Researcher: The target is a (2Fe-2S)-binding protein from Actinomycetes, or possibly one domain of it: MTAEAIRVARTDATGNTVLEVEIYGSTHVLDWPPGKKLLDVLLDAGIDAPYVCRESACATCICSVKSGQTRMLMNESLIDSEVADGFTLACQTLPESDRVQIFFDG

The starting nanobody, numbered sequentially along its chain, is: EVKLVESGGGLVQPGGSLRLSCAASGSGSIIFSMGWYRQTPGKQRDLVADIRISGRTNYGDSVKGRFTISRDNTKNTVYLQMNSLKPEDTAVYYCYGRTLIGVEYWGQGTQVTVSS

In silico complex, binder last:
């Protein structure tokens, strides 16, 4: 029952979100602490995610939320319909669910 | 509404260089993809190059290694550096943009002529 034990360990209720990110043809699974911005999690893990301004204004860090819930701290560049379609700015994004899947189309 | 304004076209000798610019203005949707198509009389528009907001590029086969596309997301401007120009590069070059939701915008075109 190694698969069940592995799943239990990965769903540990420490308060961290399980982040799955697909970028540049690779998939990464990371711990996403509460209150930490998505871009910072990626950069701290050595993933070369795109960004410029870090202030929500330029949208270079744009990505798609494939599943789960997120929130942006600031949003000066995406319109409401883009957000409703699942787009978010990695430099401003916080997790709001136990698991979030992110895709960078790049 | 998004408006695309091109500049930088003109007449150049074979082997020469030109740099095209295209600035996007207007409020609203993010322009996910920007780039250039070109058209000669009686033919369809062909992809020259495009660049996504992330910086990822795509080039038409006939321009690889000679043309370089780049983009400044803070200015919503795309640039095409055209080196080693050939007579077959003569065309009207159209700036192109596509939003996240698939709406397409086109510039009015700028003439590039490569001739002795």
């Amino acid at each position: 029952m190694t698969a069940e034990a592995i799943r239990v360990a990965r769903t540990d209720a420490t308060g961290n979100t399980v982040l799955e990110v697909e970028i540049y043809g690779s998939t990464h699974v990371l711990d996403w602490p509460p209150g930490k911005k998505l871009l910072d999690v990626l950069l701290d893990a050595g993933i070369d995610a795109p960004y410029v301004c870090r202030e929500s204004a330029c949208a270079t860090c744009i990505c798609s939320v494939k599943s789960g819930q997120t929130r942006m701290l600031m949003n000066e560049s995406l319109i409401d319909s883009e957000v409703a379609d699942g787009f978010t700015l990695a430099c401003q994004t916080l997790p709001e669910s136990d698991r979030v899947q992110i895709f960078f189309d790049g | 509404e998004v408006k695309l304004v091109e500049s930088g076209g003109g007449l150049v000798q074979p082997g020469g260089s030109l740099r095209l610019s295209c600035a996007a203005s207007g409020s609203g949707s993010i322009i996910f993809s920007m780039g250039w198509y070109r058209q000669t009389p009686g033919k369809q528009r062909d992809l020259v190059a495009d660049i996504r907001i992330s910086g990822r590029t795509n080039y038409g086969d006939s321009v690889k290694g000679r043309f370089t596309i780049s983009r400044d997301n803070t200015k919503n401007t795309v640039y095409l550096q055209m080196n080693s120009l050939k007579p077959e590069d003569t065309a009207v070059y159209y700036c192109y943009g596509r939003t996240l939701i698939g709406v397409e915008y086109w510039g009015q075109g700028t003439q590039v002529t490569v001739s002795s």

Modeller: All the structures and binding outcomes here are computed predictions rather than measurements.

Researcher: The first trial is R to Y at position 52, in the binder's CDR2. What happens?

Modeller: The starting design has no reliable placement on the target, so R52 has no known partners. With tyrosine the ranking is about level and the placement is still uncertain. The start remains the working design.

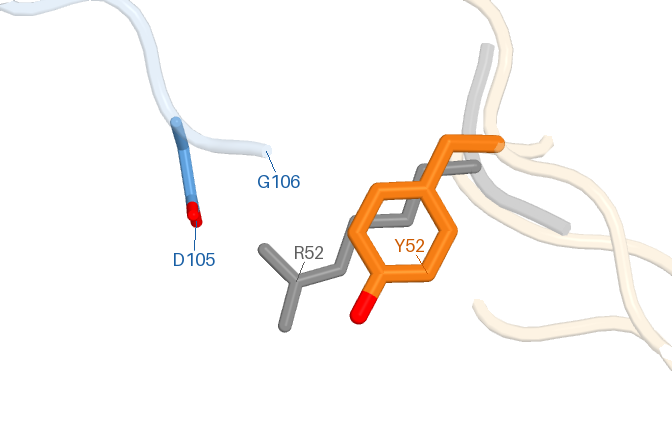
The binder's R to Y at position 52 near target D105 and G106, with the old side chain gray, the new one orange and target residues blue. These views use one predicted model apiece and draw its polar contacts as dashes; the text goes by what most predictions agree on, which may be fewer bonds.

Researcher: What about R to L at position 52 with R to Y at position 56, also in CDR2?

Modeller: Neither arginine has an assignable contact, and replacing both leaves the prediction essentially unchanged. The binder still finds no definite position, so neither substitution is kept.

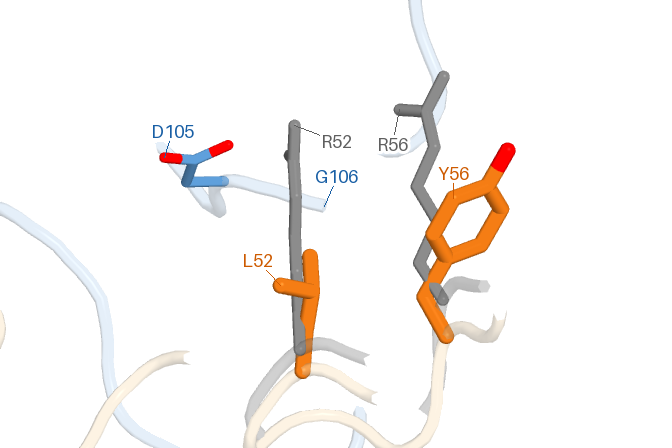
R to L at position 52 and R to Y at position 56, with target D105 and G106.

Researcher: Next is S to R at position 29, in CDR1, with I to F at position 53, in CDR2.

Modeller: The partners of both old residues are unknown. The pair ranks lower and is dropped, and with the placement unresolved, no contacts explain why.

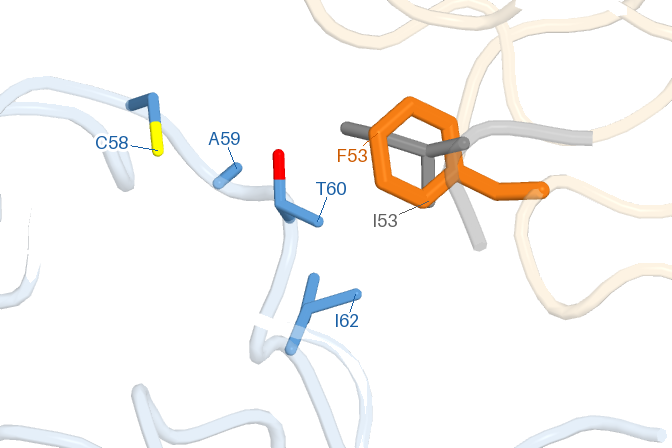
I to F at position 53, with target C58, A59, T60 and I62.

Researcher: And two substitutions in CDR1, G to Y at position 28 and S to N at position 29?

Modeller: Again the old residues have no dependable contacts. This variant comes out behind in the prediction and is just as hard to place, so the start stands.

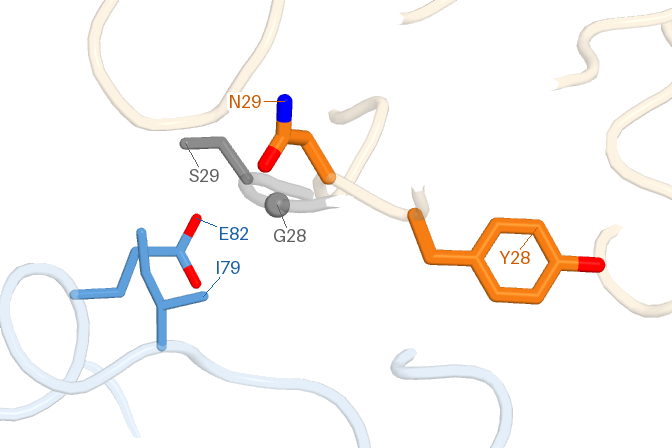
G to Y at position 28 and S to N at position 29, with target I79 and E82.

Researcher: How does R to K at position 52 fare on its own?

Modeller: From the same unplaced arginine, predicted affinity rises, and this becomes the working design. The binder now settles on the target, with K52 grazing the target's last residue, G106. Lysine keeps the positive charge with a slimmer tip that may fit more easily, though so faint a contact hardly explains the gain.

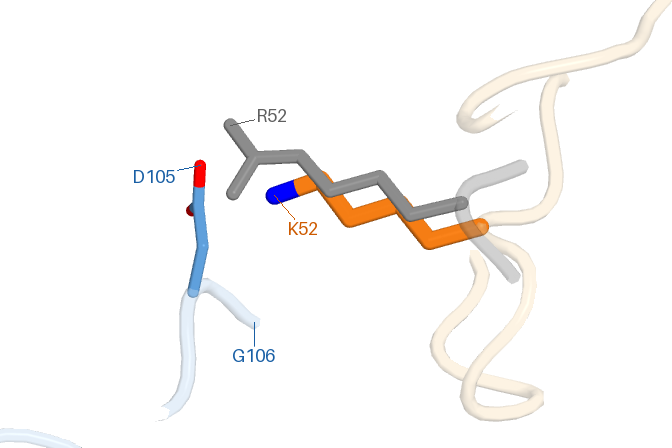
R to K at position 52, with target D105 and G106.

Researcher: With K52 in place, what about S to E at position 33, in CDR1, and I to L at position 53?

Modeller: S33 has no lasting contact with the target, while I53 rests against target A59. The predicted effect is negative and the placement turns uncertain, so both are discarded. The added charge or leucine's different branching could be responsible.

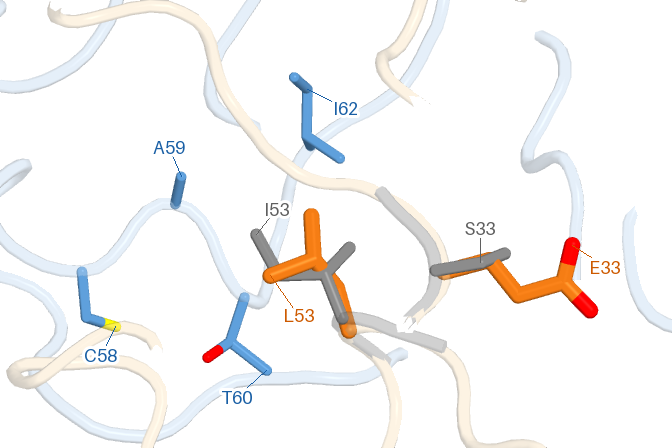
S to E at position 33 and I to L at position 53, with target C58, A59, T60 and I62.

Researcher: Then S to D at position 29, with L to R at position 100, in CDR3?

Modeller: S29 brushes target I79 and E82, and L100 nestles against target I62, E82 and F87. The modelled interface deteriorates sharply, leaving no trustworthy placement, and the pair is rejected. Plausibly both hurt: aspartate brings negative charge toward a glutamate, and arginine puts a charged group where leucine covers a largely hydrophobic patch.

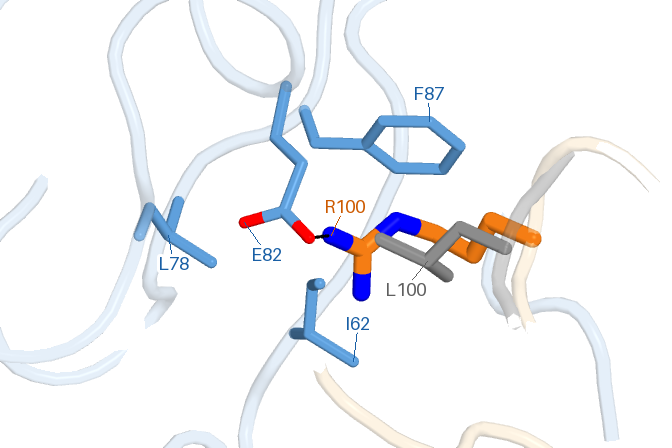
L to R at position 100, with target I62, L78, E82 and F87.

Researcher: What comes of I to M at position 53 with S to G at position 54?

Modeller: In the working design, I53 touches target A59 and S54 lies against target P50. The variant comes out ahead in the prediction, and both substitutions carry forward. M53 reaches target I62 as well as A59, and the backbones of binder G54 and G55 hydrogen-bond to the backbone of target G106. The binder's K52 gains a salt bridge to target D105 and its F32 meets target I62, although binder I30 leaves target A59 and binder T74 leaves target C58. A flexible methionine and a compact glycine may let CDR2 sit closer, but their shares cannot be separated.

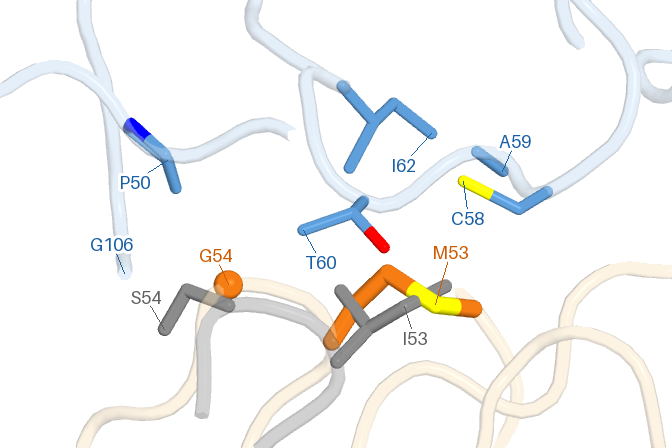
I to M at position 53 and S to G at position 54, with target P50, A59, I62 and G106.

Researcher: In CDR1, what about I to M at position 30 and F to H at position 32?

Modeller: I30 lies against target I62, S77, L78 and E82, with a backbone hydrogen bond to E82. F32 touches target I62 and D105. Predicted affinity falls and the binder can no longer be placed with confidence, so the working design stays. Altering both residues that meet I62 may loosen the loop's hold.

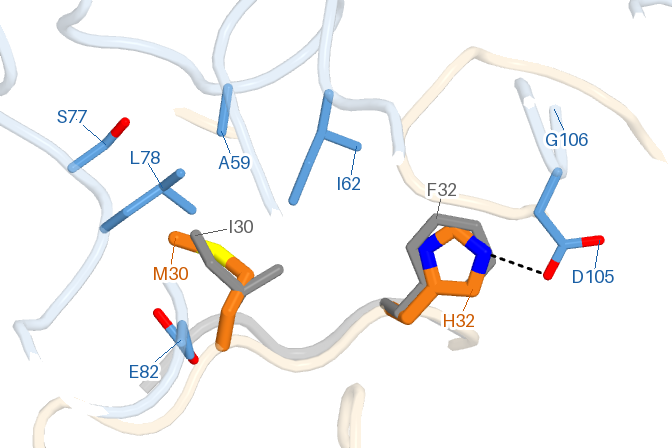
I to M at position 30 and F to H at position 32, with target I62, L78, E82 and D105.

Researcher: Suppose F to H at position 32 comes with G to F at position 55 instead.

Modeller: F32 again starts against target I62 and D105, and G55 has its backbone bond to target G106. The modelled interface improves greatly, making this the working design. H32 hydrogen-bonds to D105, while F55 keeps the backbone bond and lays its ring against target V52 and T60. Histidine offers the aspartate a polar partner, and phenylalanine covers surface that glycine cannot. Either could contribute, but histidine's earlier showing suggests that its partner substitution matters.

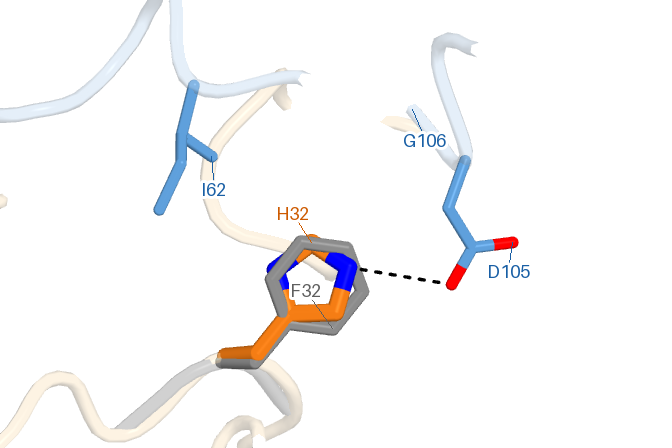
F to H at position 32, with target I62, D105 and G106.

Researcher: Next, I to K at position 30 and L to W at position 100?

Modeller: I30 now contacts target A59, I62, L78 and E82, and L100 contacts target I62, E82 and F87. The variant ranks much lower and is set aside. K30 keeps the backbone bond to E82 and touches A59 and S77, but loses I62 and L78. W100 holds I62 and F87 but loses E82. This patch seems to suit medium aliphatic side chains better than a charge or a bulky ring.

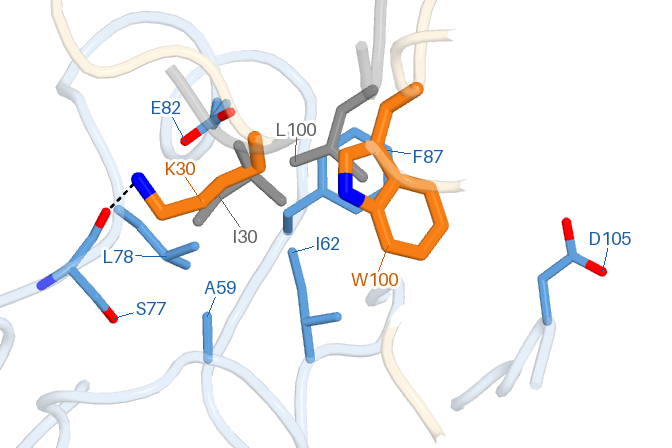
I to K at position 30 and L to W at position 100, with target A59, I62, L78, E82 and F87.

Researcher: How about G to K at position 28 with S to T at position 33?

Modeller: G28 skims target S77 and I79, and S33 makes no persistent contact. The predicted effect is positive, and both join the working design. K28 only grazes I79, and T33 has no stable partner either. Elsewhere, binder K52 gains a hydrogen bond to the backbone of target D105, while binder H32 loses its bond to that residue. The benefit may be indirect, through loop shape or added positive charge near an acidic surface, but the contacts do not settle it.

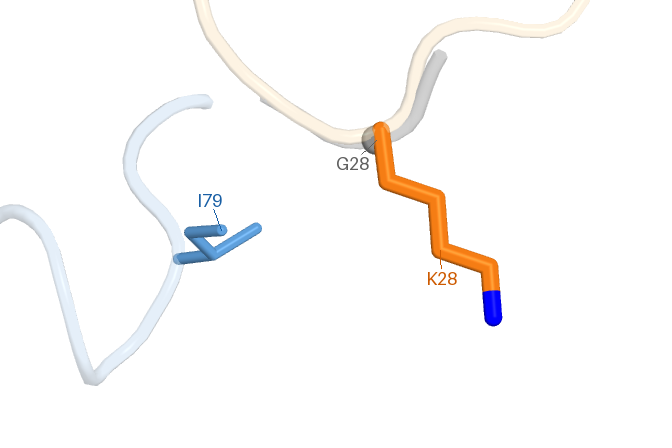
G to K at position 28, with target I79.

Researcher: What of I to S at position 30 with L to V at position 100?

Modeller: Both old residues touch target I62 and E82, with I30 also against A59 and L78, and L100 against F87. Predicted affinity falls steeply, so neither is adopted. S30 merely brushes A59 and S77, without the backbone bond to E82, and V100 keeps E82 and F87 but misses I62. Binder S29 gains a hydrogen bond to target E82, binder H32 leans on target D105, and binder M53 reaches target T60. These apparently cannot make up for the lost hydrophobic packing.

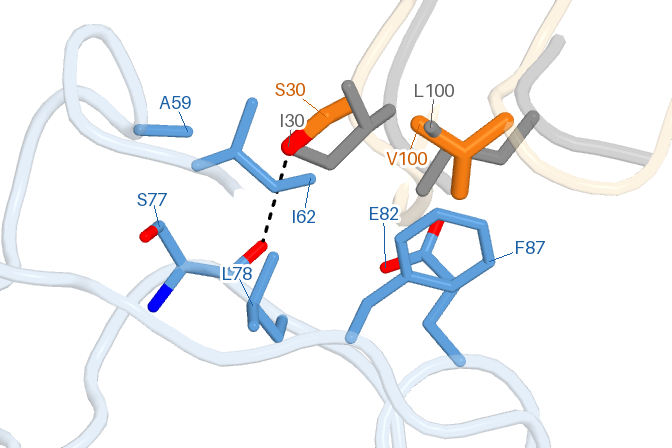
I to S at position 30 and L to V at position 100, with target A59, I62, L78, E82 and F87.

Researcher: And K to F at position 28 with H to Y at position 32?

Modeller: K28 lightly touches target I79, as H32 does target I62 and D105. This pair comes out far behind in the prediction and is dropped. F28 still only skims I79. Y32 presses against I62 and D105 and hydrogen-bonds to the backbone of target G106, but binder K52 loses its bond to the D105 backbone. Tyrosine may crowd that lysine, or the charge at position 28 may be missed.

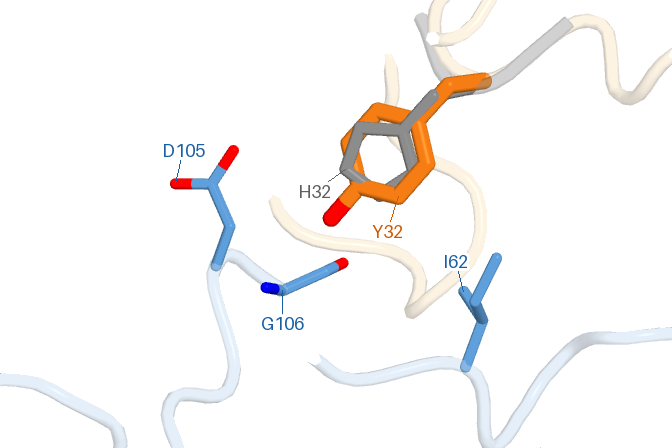
H to Y at position 32, with target I62, D105 and G106.

Researcher: In CDR3, what about L to R at position 100 and I to Y at position 101?

Modeller: L100 sits against target I62, E82 and F87, while I101 just reaches target D85. The design ranks lower, and the working design stands. R100 hydrogen-bonds to target S64 and retains F87, but gives up I62 and E82. Y101 hydrogen-bonds to D85 and lies against it and F87. Binder R56 also loses a backbone bond to target G106. The new polar contacts seem a poor exchange for those losses.

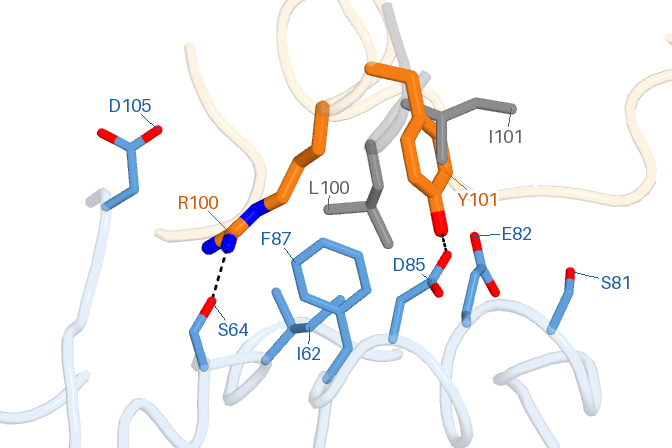
L to R at position 100 and I to Y at position 101, with target I62, S64, E82, D85 and F87.

Researcher: Now K to R at position 52, with I to L at position 101?

Modeller: K52 lies along target D105 and G106, with a salt bridge to D105 and a hydrogen bond to its backbone. I101 grazes target D85. The predicted effect is negative, so neither is retained. Yet R52 reproduces the lysine's interactions, L101 rests against target E82 and D85, and binder I30 and H32 gain contact with target S77 and D105 respectively. The contacts do not explain the loss, though it agrees with the earlier preference for lysine.

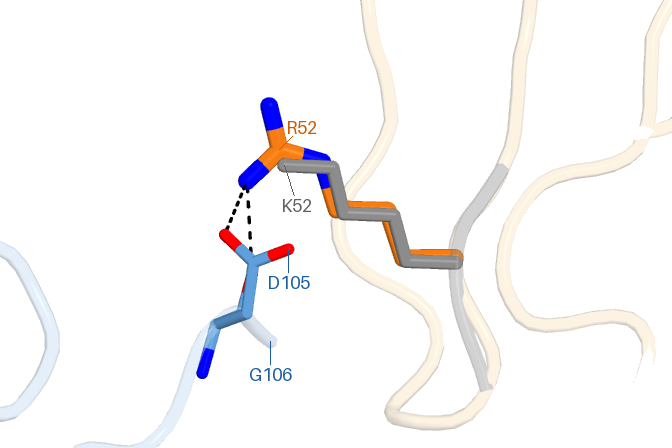
K to R at position 52, with target D105 and G106.

Researcher: What happens with G to M at position 54 and L to V at position 100?

Modeller: G54 bonds backbone to backbone with target G106, and L100 covers target I62, E82 and F87. The modelled interface deteriorates severely, with no reliable placement left, and both are rejected. There may be no room for methionine where the backbones meet, and valine probably again falls short of I62.

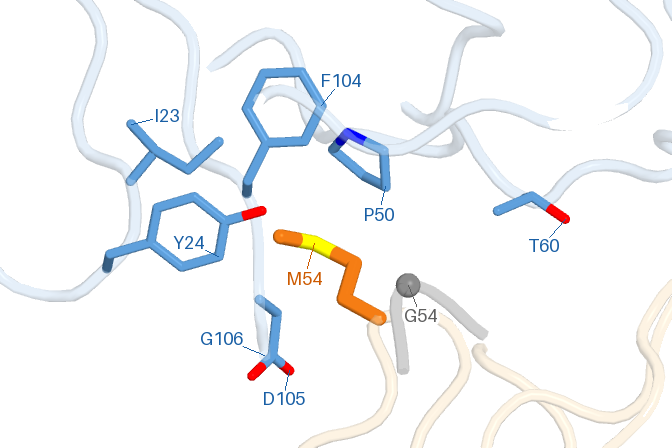
G to M at position 54, with target Y24, P50, T60, D105 and G106.

Researcher: How does H to F at position 32 do with K to R at position 52?

Modeller: H32 brushes target I62 and D105, and K52 holds target D105 and G106. Predicted affinity falls, so histidine and lysine stay. F32 sits more fully against I62 and D105, and binder M53 adds target T60. R52 keeps the salt bridge, the hydrogen bond and the G106 contact, but fits less closely against D105. Arginine is a reasonable suspect again, although this pairing cannot isolate it.

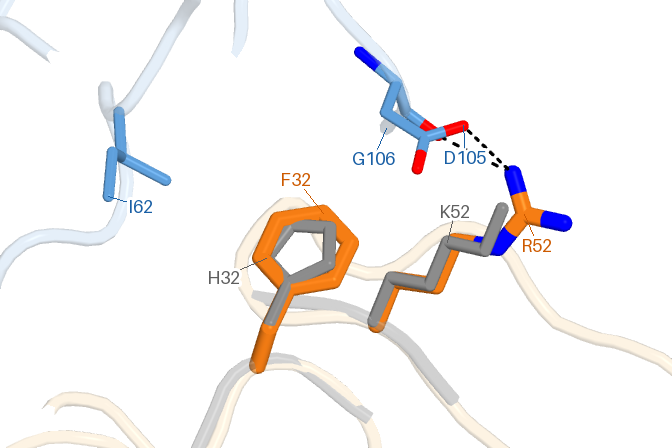
H to F at position 32 and K to R at position 52, with target I62, D105 and G106.

Researcher: And S to D at position 29 alone?

Modeller: S29 makes only glancing contact with target I79 and E82. The variant comes out behind in the prediction and is not kept. D29 places its negative charge close to that of E82, so repulsion is the likely cause.

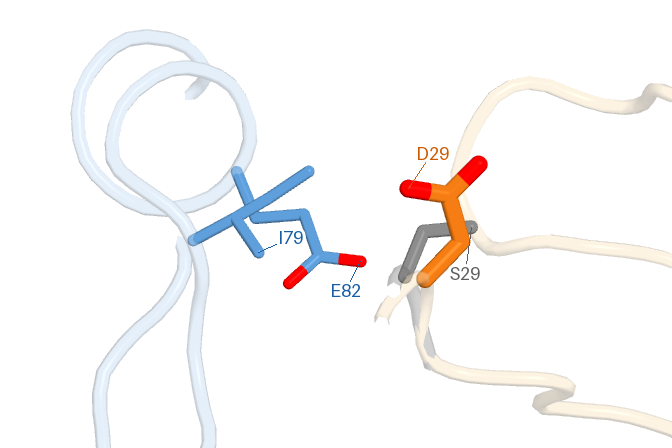
S to D at position 29, with target I79 and E82.

Researcher: Which design is the best overall?

Modeller: The working design with K28, H32, T33, K52, M53, G54 and F55. It ranks far higher than the start, and its interface is predicted with confidence: EVKLVESGGGLVQPGGSLRLSCAASGSKSIIHTMGWYRQTPGKQRDLVADIKMGFRTNYGDSVKGRFTISRDNTKNTVYLQMNSLKPEDTAVYYCYGRTLIGVEYWGQGTQVTVSS

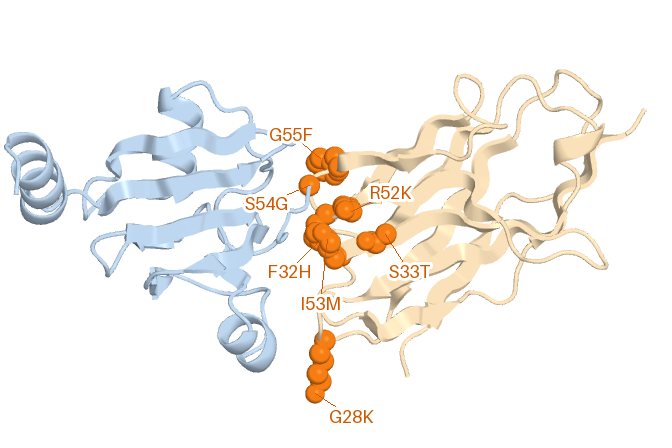
The whole final complex, with the target pale blue, the binder pale orange and side chains that differ from the start as orange spheres.

Researcher: So what does this target want from a binder?

Modeller: The predictions favor hydrophobic cover around target I62. Binder I30 meets it along with A59, L78 and the helical E82, binder L100 along with E82 and the strand residue F87, and binder M53 along with A59. Medium aliphatic side chains appear to suit positions 30 and 100. Every variant altering either ranks lower, though always with a second substitution present.

They also favor a CDR2 that grips the end of the target chain. That means lysine at position 52 for target D105, and backbone hydrogen bonds from binder G54, F55 and R56 to target G106. Glycine at position 54 probably allows the close approach, while the ring of F55 covers target V52 and T60. In the framework, binder N73 touches target C58 and hydrogen-bonds to T60.

The clearest things to avoid are aspartate at position 29, beside target E82, and arginine in place of lysine at position 52. Paired substitutions also argue against bulk at position 54, and against charged, smaller or much larger residues at positions 30 and 100. Extra contacts elsewhere do not reliably raise predicted affinity, especially when they come at the cost of these.